# Mutating a minibinder against an FAD/FMN-containing dehydrogenase

A phenylalanine, set among methionines and bordered by lysines, marks the binding site on this FAD/FMN-containing dehydrogenase from Chromatiaceae.

Target sequence: MPSSFTLLPLMLPALAGTAELQVGDTAPALSLNDQHDTARTTLSVSRFLLFSADKDGSNLADAVLEGQTGETMEQAGIAYVADISAMPAMVTKMFAMPKLRKRPYPVLLGRAAEDTMNLPRQAGQVTVIELNGESVASIAFMSDVSALRARLGLTA

Starting minibinder (68 residues): SYENFSPAQKEVFALSMVLFHQGVEFGNIQTEEEKEAALQALFENAKKMGLSDAEADGVRQEVKRRTQ

The two are predicted to dock like this:
């Protein structure tokens, strides 16, 4: 009988922004500005990296993170990245940024497509990247606010 | 109304309509609250572009009327 064949994630050399993140990879190291133009990094994220790539995903992440602050997210080991690179610059400046600045937690912003192109995404969903030490333990796409809050260990 | 706009108001109005439609297209204007916030942002932008309060309000009201 042929052996069971498990596809291991390919460990590609560091290609600039073209290799999609897989389970087992090194935790993503993103350096991005937040909505207040403060430089942030994902290097200190211990449990979960959340990612949205469209407005519906961003709305879901907003609902999931309702009640959180930068301090509570850091204590929970959570960071949030949003790809906003698809919007024209004036739309971002005039309509998106005022709303983002009202959030009491950092939103790390992908402003160019290449900033987040290696992060997996599905339309209308939040990408949930679970970390185990410095490695990616799981990648999930979620749209159920209550289930995602429970997975993150966030209190109501 | 648009027919009574100054040339400066017409230029700002044209830009404001493009921006509003893009705001809808990219999902930034989905609710009435978001629409009112966008209209306020367009009013402030019109003032930054040199319109008086009255001129900028005229532009805002015409955008509002055309996007109902």
């Amino acid at each position: 009988m042929p052996s069971s064949f498990t596809l291991l994630p390919l460990m590609l050399p560091a290609l600039a922004g073209t290799a999609e993140l897989q389970v087992g990879d090194t935790a993503p190291a993103l350096s991005l500005n937040d909505q207040h133009d403060t430089a942030r990094t994902t290097l200190s994220v211990s449990r979960f990296l959340l990612f949205s790539a469209d407005k519906d995903g961003s709305n879901l992440a907003d609902a999931v993170l309702e009640g959180q602050t930068g301090e509570t997210m850091e204590q929970a080991g959570i960071a949030y990245v949003a790809d906003i690179s698809a919007m024209p610059a004036m739309v971002t400046k005039m309509f998106a940024m005022p709303k983002l600045r009202k959030r009491p937690y950092p939103v790390l912003l992908g402003r160019a497509a290449e900033d987040t192109m290696n992060l997996p995404r599905q339309a209308g969903q939040v990408t949930v990247i679970e970390l185990n030490g410095e490695s990616v333990a799981s990648i999930a796409f979620m749209s159920d606010v209550s289930a995602l809050r429970a997975r993150l260990g966030l209190t109501a | 109304s648009y027919e009574n706009f100054s040339p400066a108001q017409k230029e700002v109005f044209a830009l404001s309509m493009v921006l509003f439609h893009q705001g809808v297209e990219f999902g930034n204007i989905q609710t009435e609250e978001e629409k009112e916030a966008a209209l306020q942002a367009l009013f402030e932008n019109a003032k930054k572009m040199g319109l008086s309060d009255a001129e900028a309000d005229g532009v805002r009201q015409e955008v509002k009327r055309r996007t109902q």

That phenylalanine is the target's F95. It and the neighboring M94 meet L19 in the binder's helix 1 and L42 in helix 2. Binder F26 covers the target's A86–P88 loop, and binder E34 pairs with target K99.

All structures and outcomes here are computational predictions, untested by experiment. Each candidate is built on and compared with the baseline, the best design up to that point. Mutations are always in the binder.

## 1. F20W/F26L

Relative to the baseline, F20W/F26L makes the predicted interaction much weaker. In helix 1, F20 has no stable target contact, and W20 only grazes target F95. L26 keeps the phenylalanine's contact with target P88 but trades A86 and M87 for V91. Neither mutation can be blamed individually, and both are dropped.

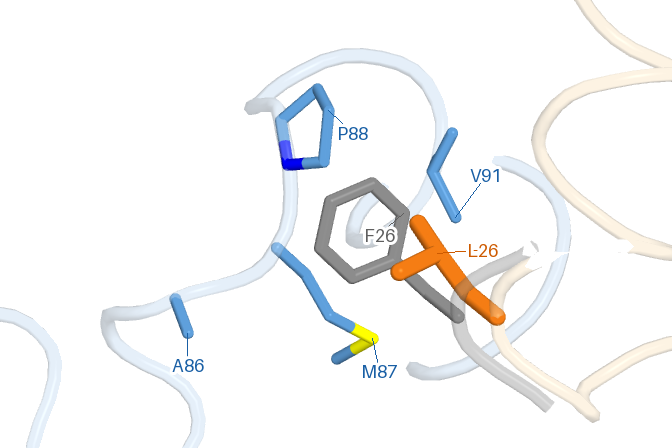
F26L near target A86, M87, P88 and V91, with the old side chain gray, the new one orange and target residues blue. Each close-up shows one of several predicted models, with close polar atoms joined by dashes; a bond that most other predictions lack is treated as absent in the text.

## 2. A41D

A41D severely weakens predicted binding and is discarded. The helix 2 alanine lies just within reach of target M94 and F95, while the aspartate variant has no reliable bound model. Placing a carboxylate against these nonpolar side chains probably costs hydration without supplying a partner.

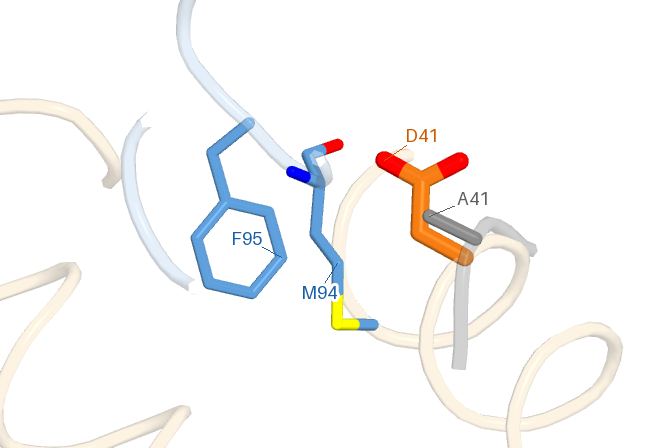
A41D beside target M94 and F95.

## 3. N28L

N28L is predicted to enhance affinity and joins the baseline. In the loop connecting helices 1 and 2, leucine rests on target F95 and A96, as asparagine does. A hydrocarbon side chain likely suits that surface better than a polar amide. The gain comes although binder Q22 leaves target P88 and binder K48 approaches the similarly charged target K93.

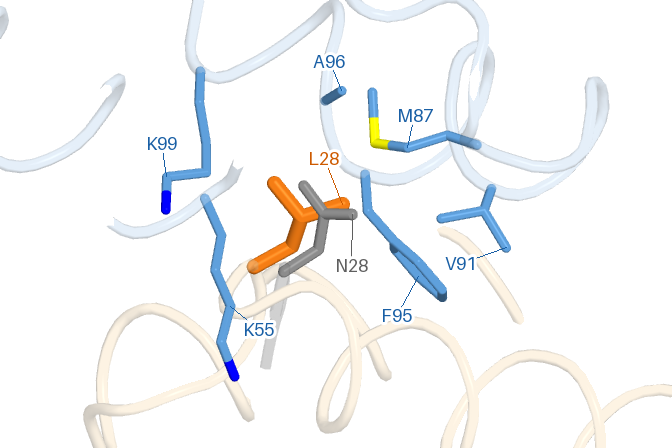
N28L among target M87, F95, A96 and K99.

## 4. E34D

With E34D introduced, predicted affinity rises, and the mutation is carried forward. Both acids form a salt bridge from helix 2 to target K99. With aspartate, binder L28 also reaches target M87 and makes a backbone hydrogen bond to K99, suggesting that the shorter side chain lets the loop seat more closely.

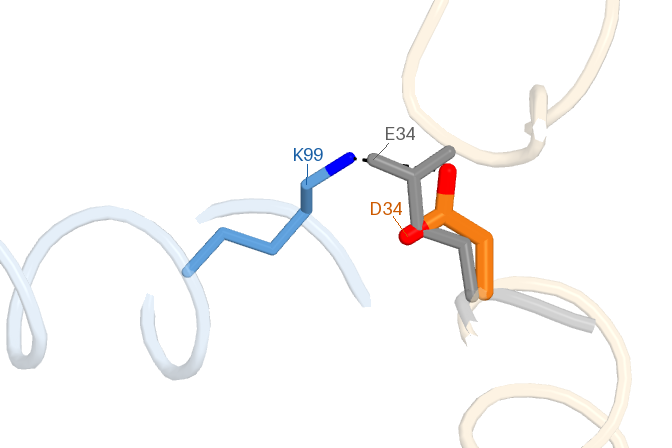
E34D with target K99.

## 5. L19W

The L19W variant's computed affinity is essentially maintained. Like leucine, tryptophan lies against target M90, M94 and F95, so this helix 1 position apparently has room for a larger hydrophobic group. Added contacts from binder Q22 to target P88 and binder A41 to target F95 bring no clear benefit, and L19 stays.

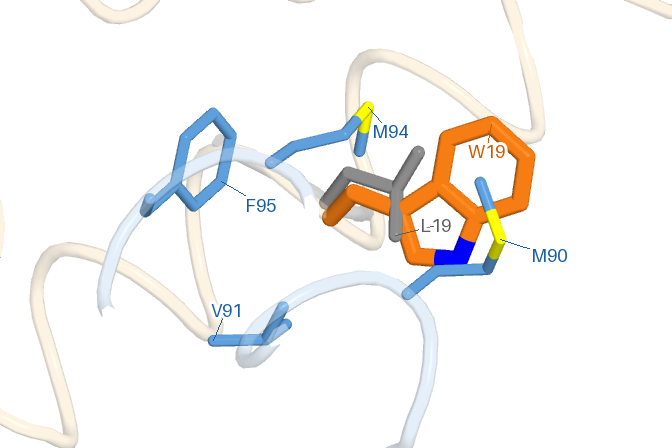
L19W against target M90, V91, M94 and F95.

## 6. D34V

Carrying D34V, the binder is greatly impaired in predicted binding. Valine cannot form the salt bridge to target K99 and finds no other lasting contact. Binder L28 also loses target M87 and its backbone bond to K99, and binder A41 leaves target M94. The acid thus appears to secure the surrounding interface, and D34 is retained.

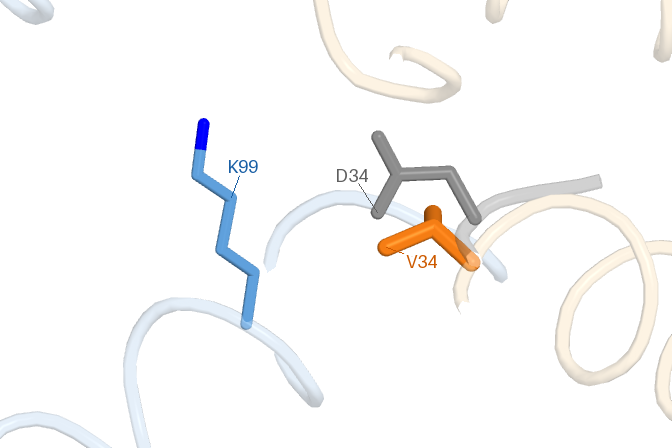
D34V near target K99.

## 7. V12A

V12A makes the modelled interaction neither appreciably stronger nor weaker. Neither residue engages the target from this part of helix 1, which plausibly explains the tolerance. The baseline keeps valine.

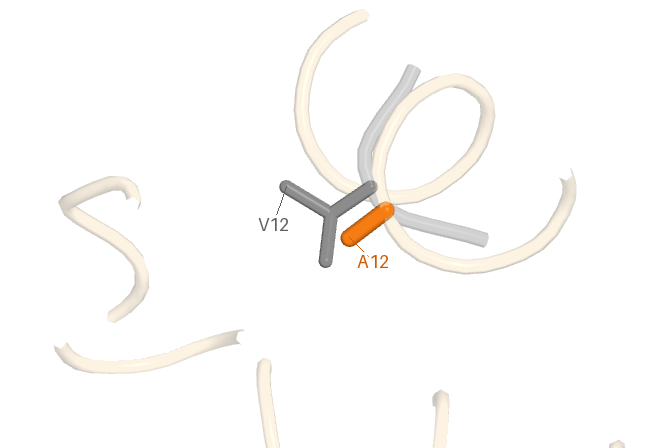
V12A, with no target residue close enough to be drawn.

## 8. L28Y/L42I

L28Y/L42I sharply weakens predicted binding and is not adopted. Y28 keeps the loop's packing with target M87, F95 and A96 and adds K55, but the backbone bond to K99 disappears, as does one from binder E25 to target K55. I42 only brushes target M94, whereas leucine sits against both M94 and F95. A crowded loop, poorer helix 2 packing or both could be responsible.

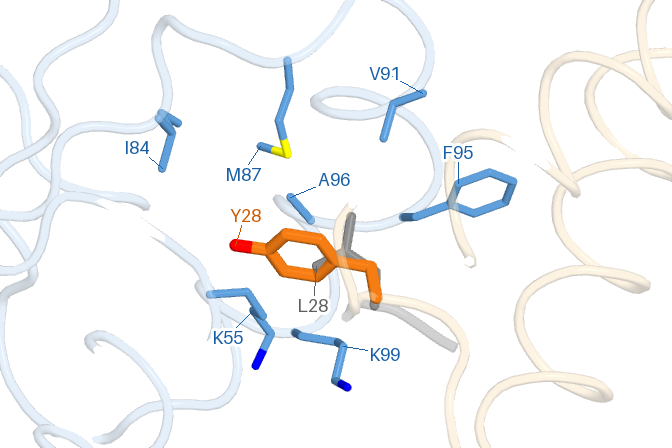
L28Y among target K55, M87, F95, A96 and K99.

## 9. F26W

F26W is approximately neutral for predicted affinity. At the end of helix 1, tryptophan covers target A86, M87 and P88 just as phenylalanine does. The larger ring gains no new partner, and F26 remains.

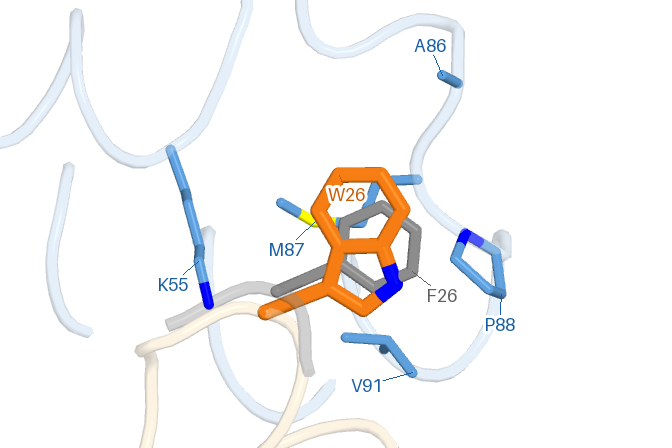
F26W over target A86, M87 and P88.

## 10. F26Y

With F26Y introduced, computed affinity holds about steady. Tyrosine preserves the packing on target A86–P88 and adds a hydrogen bond to the A86 backbone. That bond may merely replace one with water, and the baseline is unchanged.

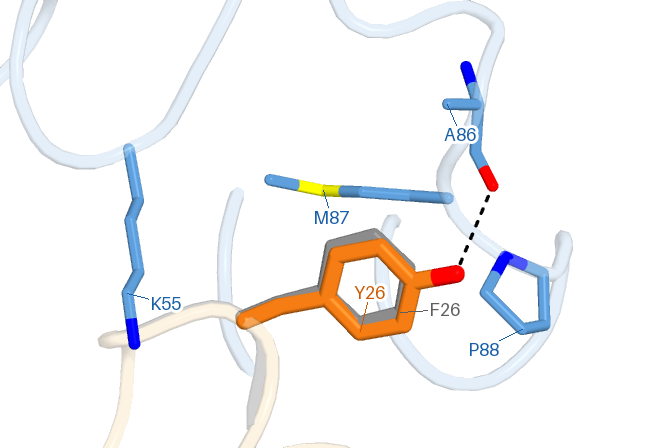
F26Y beside target A86, M87 and P88.

## 11. G27D/L28V

The G27D/L28V variant's predicted affinity increases, making it the new baseline. In the loop, G27 scarcely reaches target K55 and K99, whereas D27 lies against K55 and hydrogen-bonds to N59, despite the nearby negative charge of target D56. V28 preserves leucine's packing on target M87, F95 and A96 and its backbone bond to K99. Binder Q22, D34 and A41 also gain packing on target P88, K99 and F95, respectively. The new polar contact is a plausible contributor, but neither mutation is tested alone.

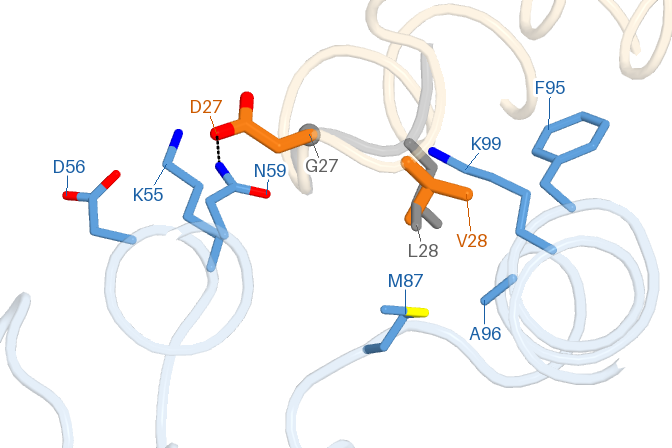
G27D/L28V with target K55, D56, N59, M87, F95, A96 and K99.

## 12. F26L/L42F

Carrying F26L/L42F, the binder is heavily impaired in modelled binding, so the pair is dropped. L26 keeps only P88 of the target loop. F42 still meets target M94 and F95, but its helix 2 neighbors A41 and N45 lose F95 and M94, respectively, and binder Q22 leaves P88. The bulky ring may push helix 2 outward, although its effect cannot be separated from that of F26L.

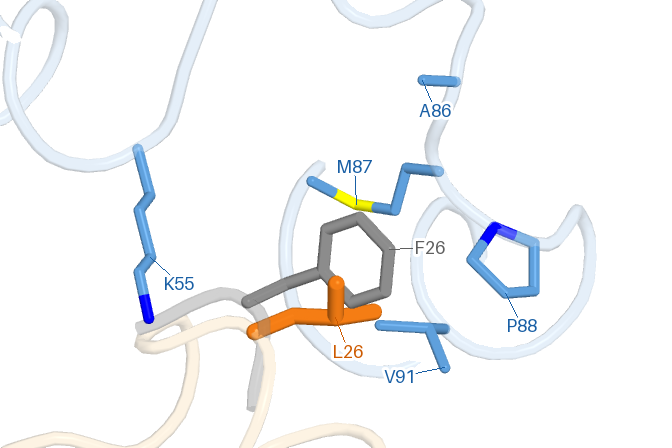
F26L near target A86, M87, P88 and V91.

## 13. E25L/D27Y

E25L/D27Y makes the predicted interaction far weaker and is set aside. In helix 1, L25 lacks the glutamate's backbone hydrogen bond to target K55. Y27 still touches K55 but loses the bond to target N59. Removing both acids near a lysine probably outweighs any relief of repulsion from target D56 and a new contact between binder V28 and target V91.

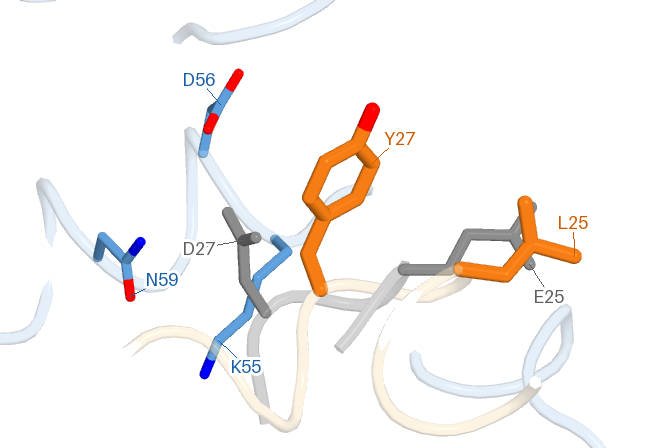
E25L/D27Y beside target K55, D56 and N59.

## 14. L42A

L42A greatly weakens computed binding, and leucine stays. Alanine gives up target F95 and hardly reaches M94, presumably leaving a gap in the hydrophobic interface. This single mutation shows that position 42 matters in itself, making it a plausible contributor to the losses in candidates 8 and 12.

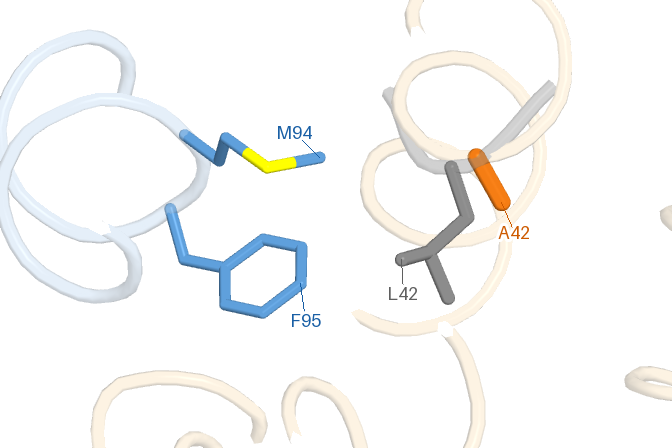
L42A facing target M94 and F95.

## 15. N45E

N45E is roughly neutral for predicted affinity and is not kept. The longer glutamate extends this helix 2 contact from target M94 to include M90. It forms no salt bridge, and its charge probably remains in solvent.

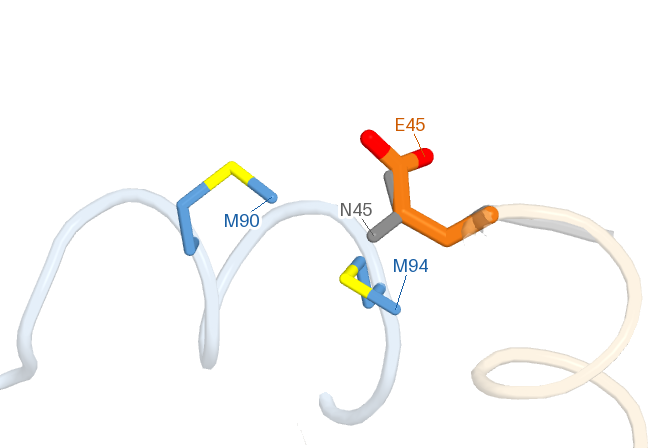
N45E beside target M90 and M94.

## 16. F26A

With F26A introduced, predicted affinity barely moves, and the baseline stands. Alanine abandons the ring's packing on target A86–P88 and only skims K55 and M87. That packing therefore seems dispensable here, so its loss does not by itself explain the results for the F26L pairs.

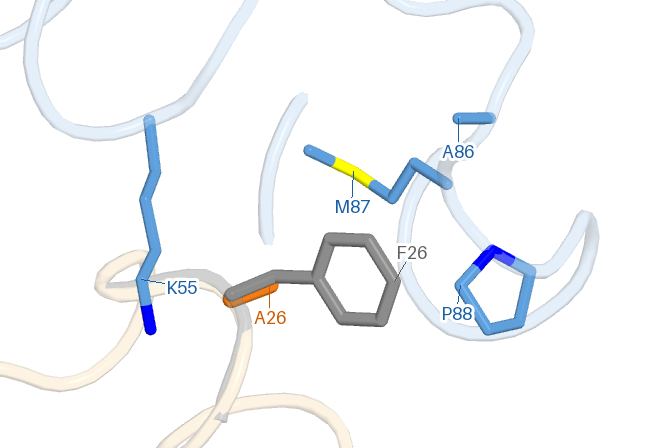
F26A near target K55, A86, M87 and P88.

## 17. F26K/V28D

The F26K/V28D variant's predicted affinity decreases steeply, and it is discarded. No dependable complex emerges to replace the contacts of F26 with the target loop and V28 with target M87, F95 and A96. Both mutations put charges on nonpolar surface. Given the tolerance at position 26, V28D is the likelier cause, although K26 could also be repelled by target K55.

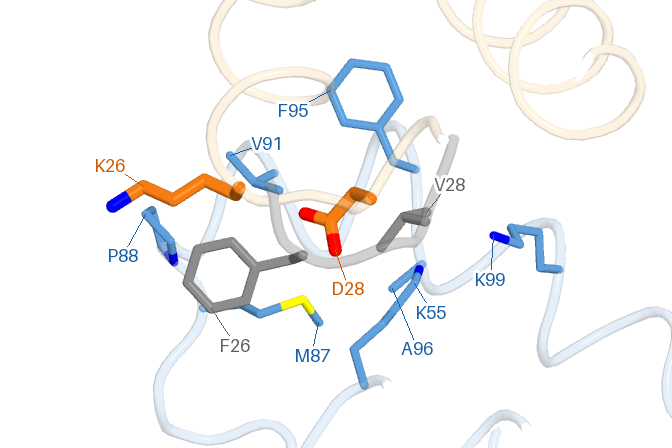
F26K/V28D among target K55, M87, P88, F95, A96 and K99.

## Final design and target preferences

The best design is candidate 11, which differs from the start by G27D/N28V/E34D. Its interface is modelled with confidence, and its predicted binding is far better than the starting design's.

Final sequence: SYENFSPAQKEVFALSMVLFHQGVEFDVIQTEEDKEAALQALFENAKKMGLSDAEADGVRQEVKRRTQ

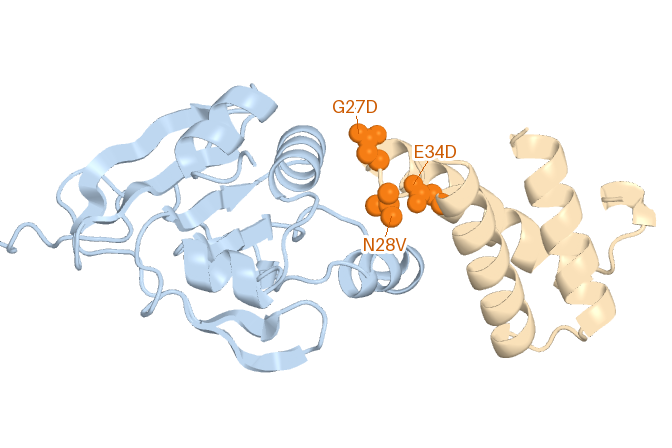
The final complex, with the target pale blue, the binder pale orange and side chains that differ from the start as orange spheres.

The predictions favor close hydrophobic packing around target M94 and F95, with leucine at binder position 42, leucine or tryptophan at 19, and an aliphatic residue, leucine or valine, at 28. Around this patch they favor acids facing the target's lysines. Aspartate outperforms glutamate at binder position 34, opposite K99. Binder D27 and E25 engage the target's K55/N59 edge, though the evidence for them comes from paired mutations.

Binder position 26 accepts aromatic residues or alanine, and the mutations tried at 12 and 45 matter little. The predictions argue against placing a charge on the hydrophobic patch, as at binder position 41, shrinking L42, or replacing the acids at the rim with hydrophobic residues.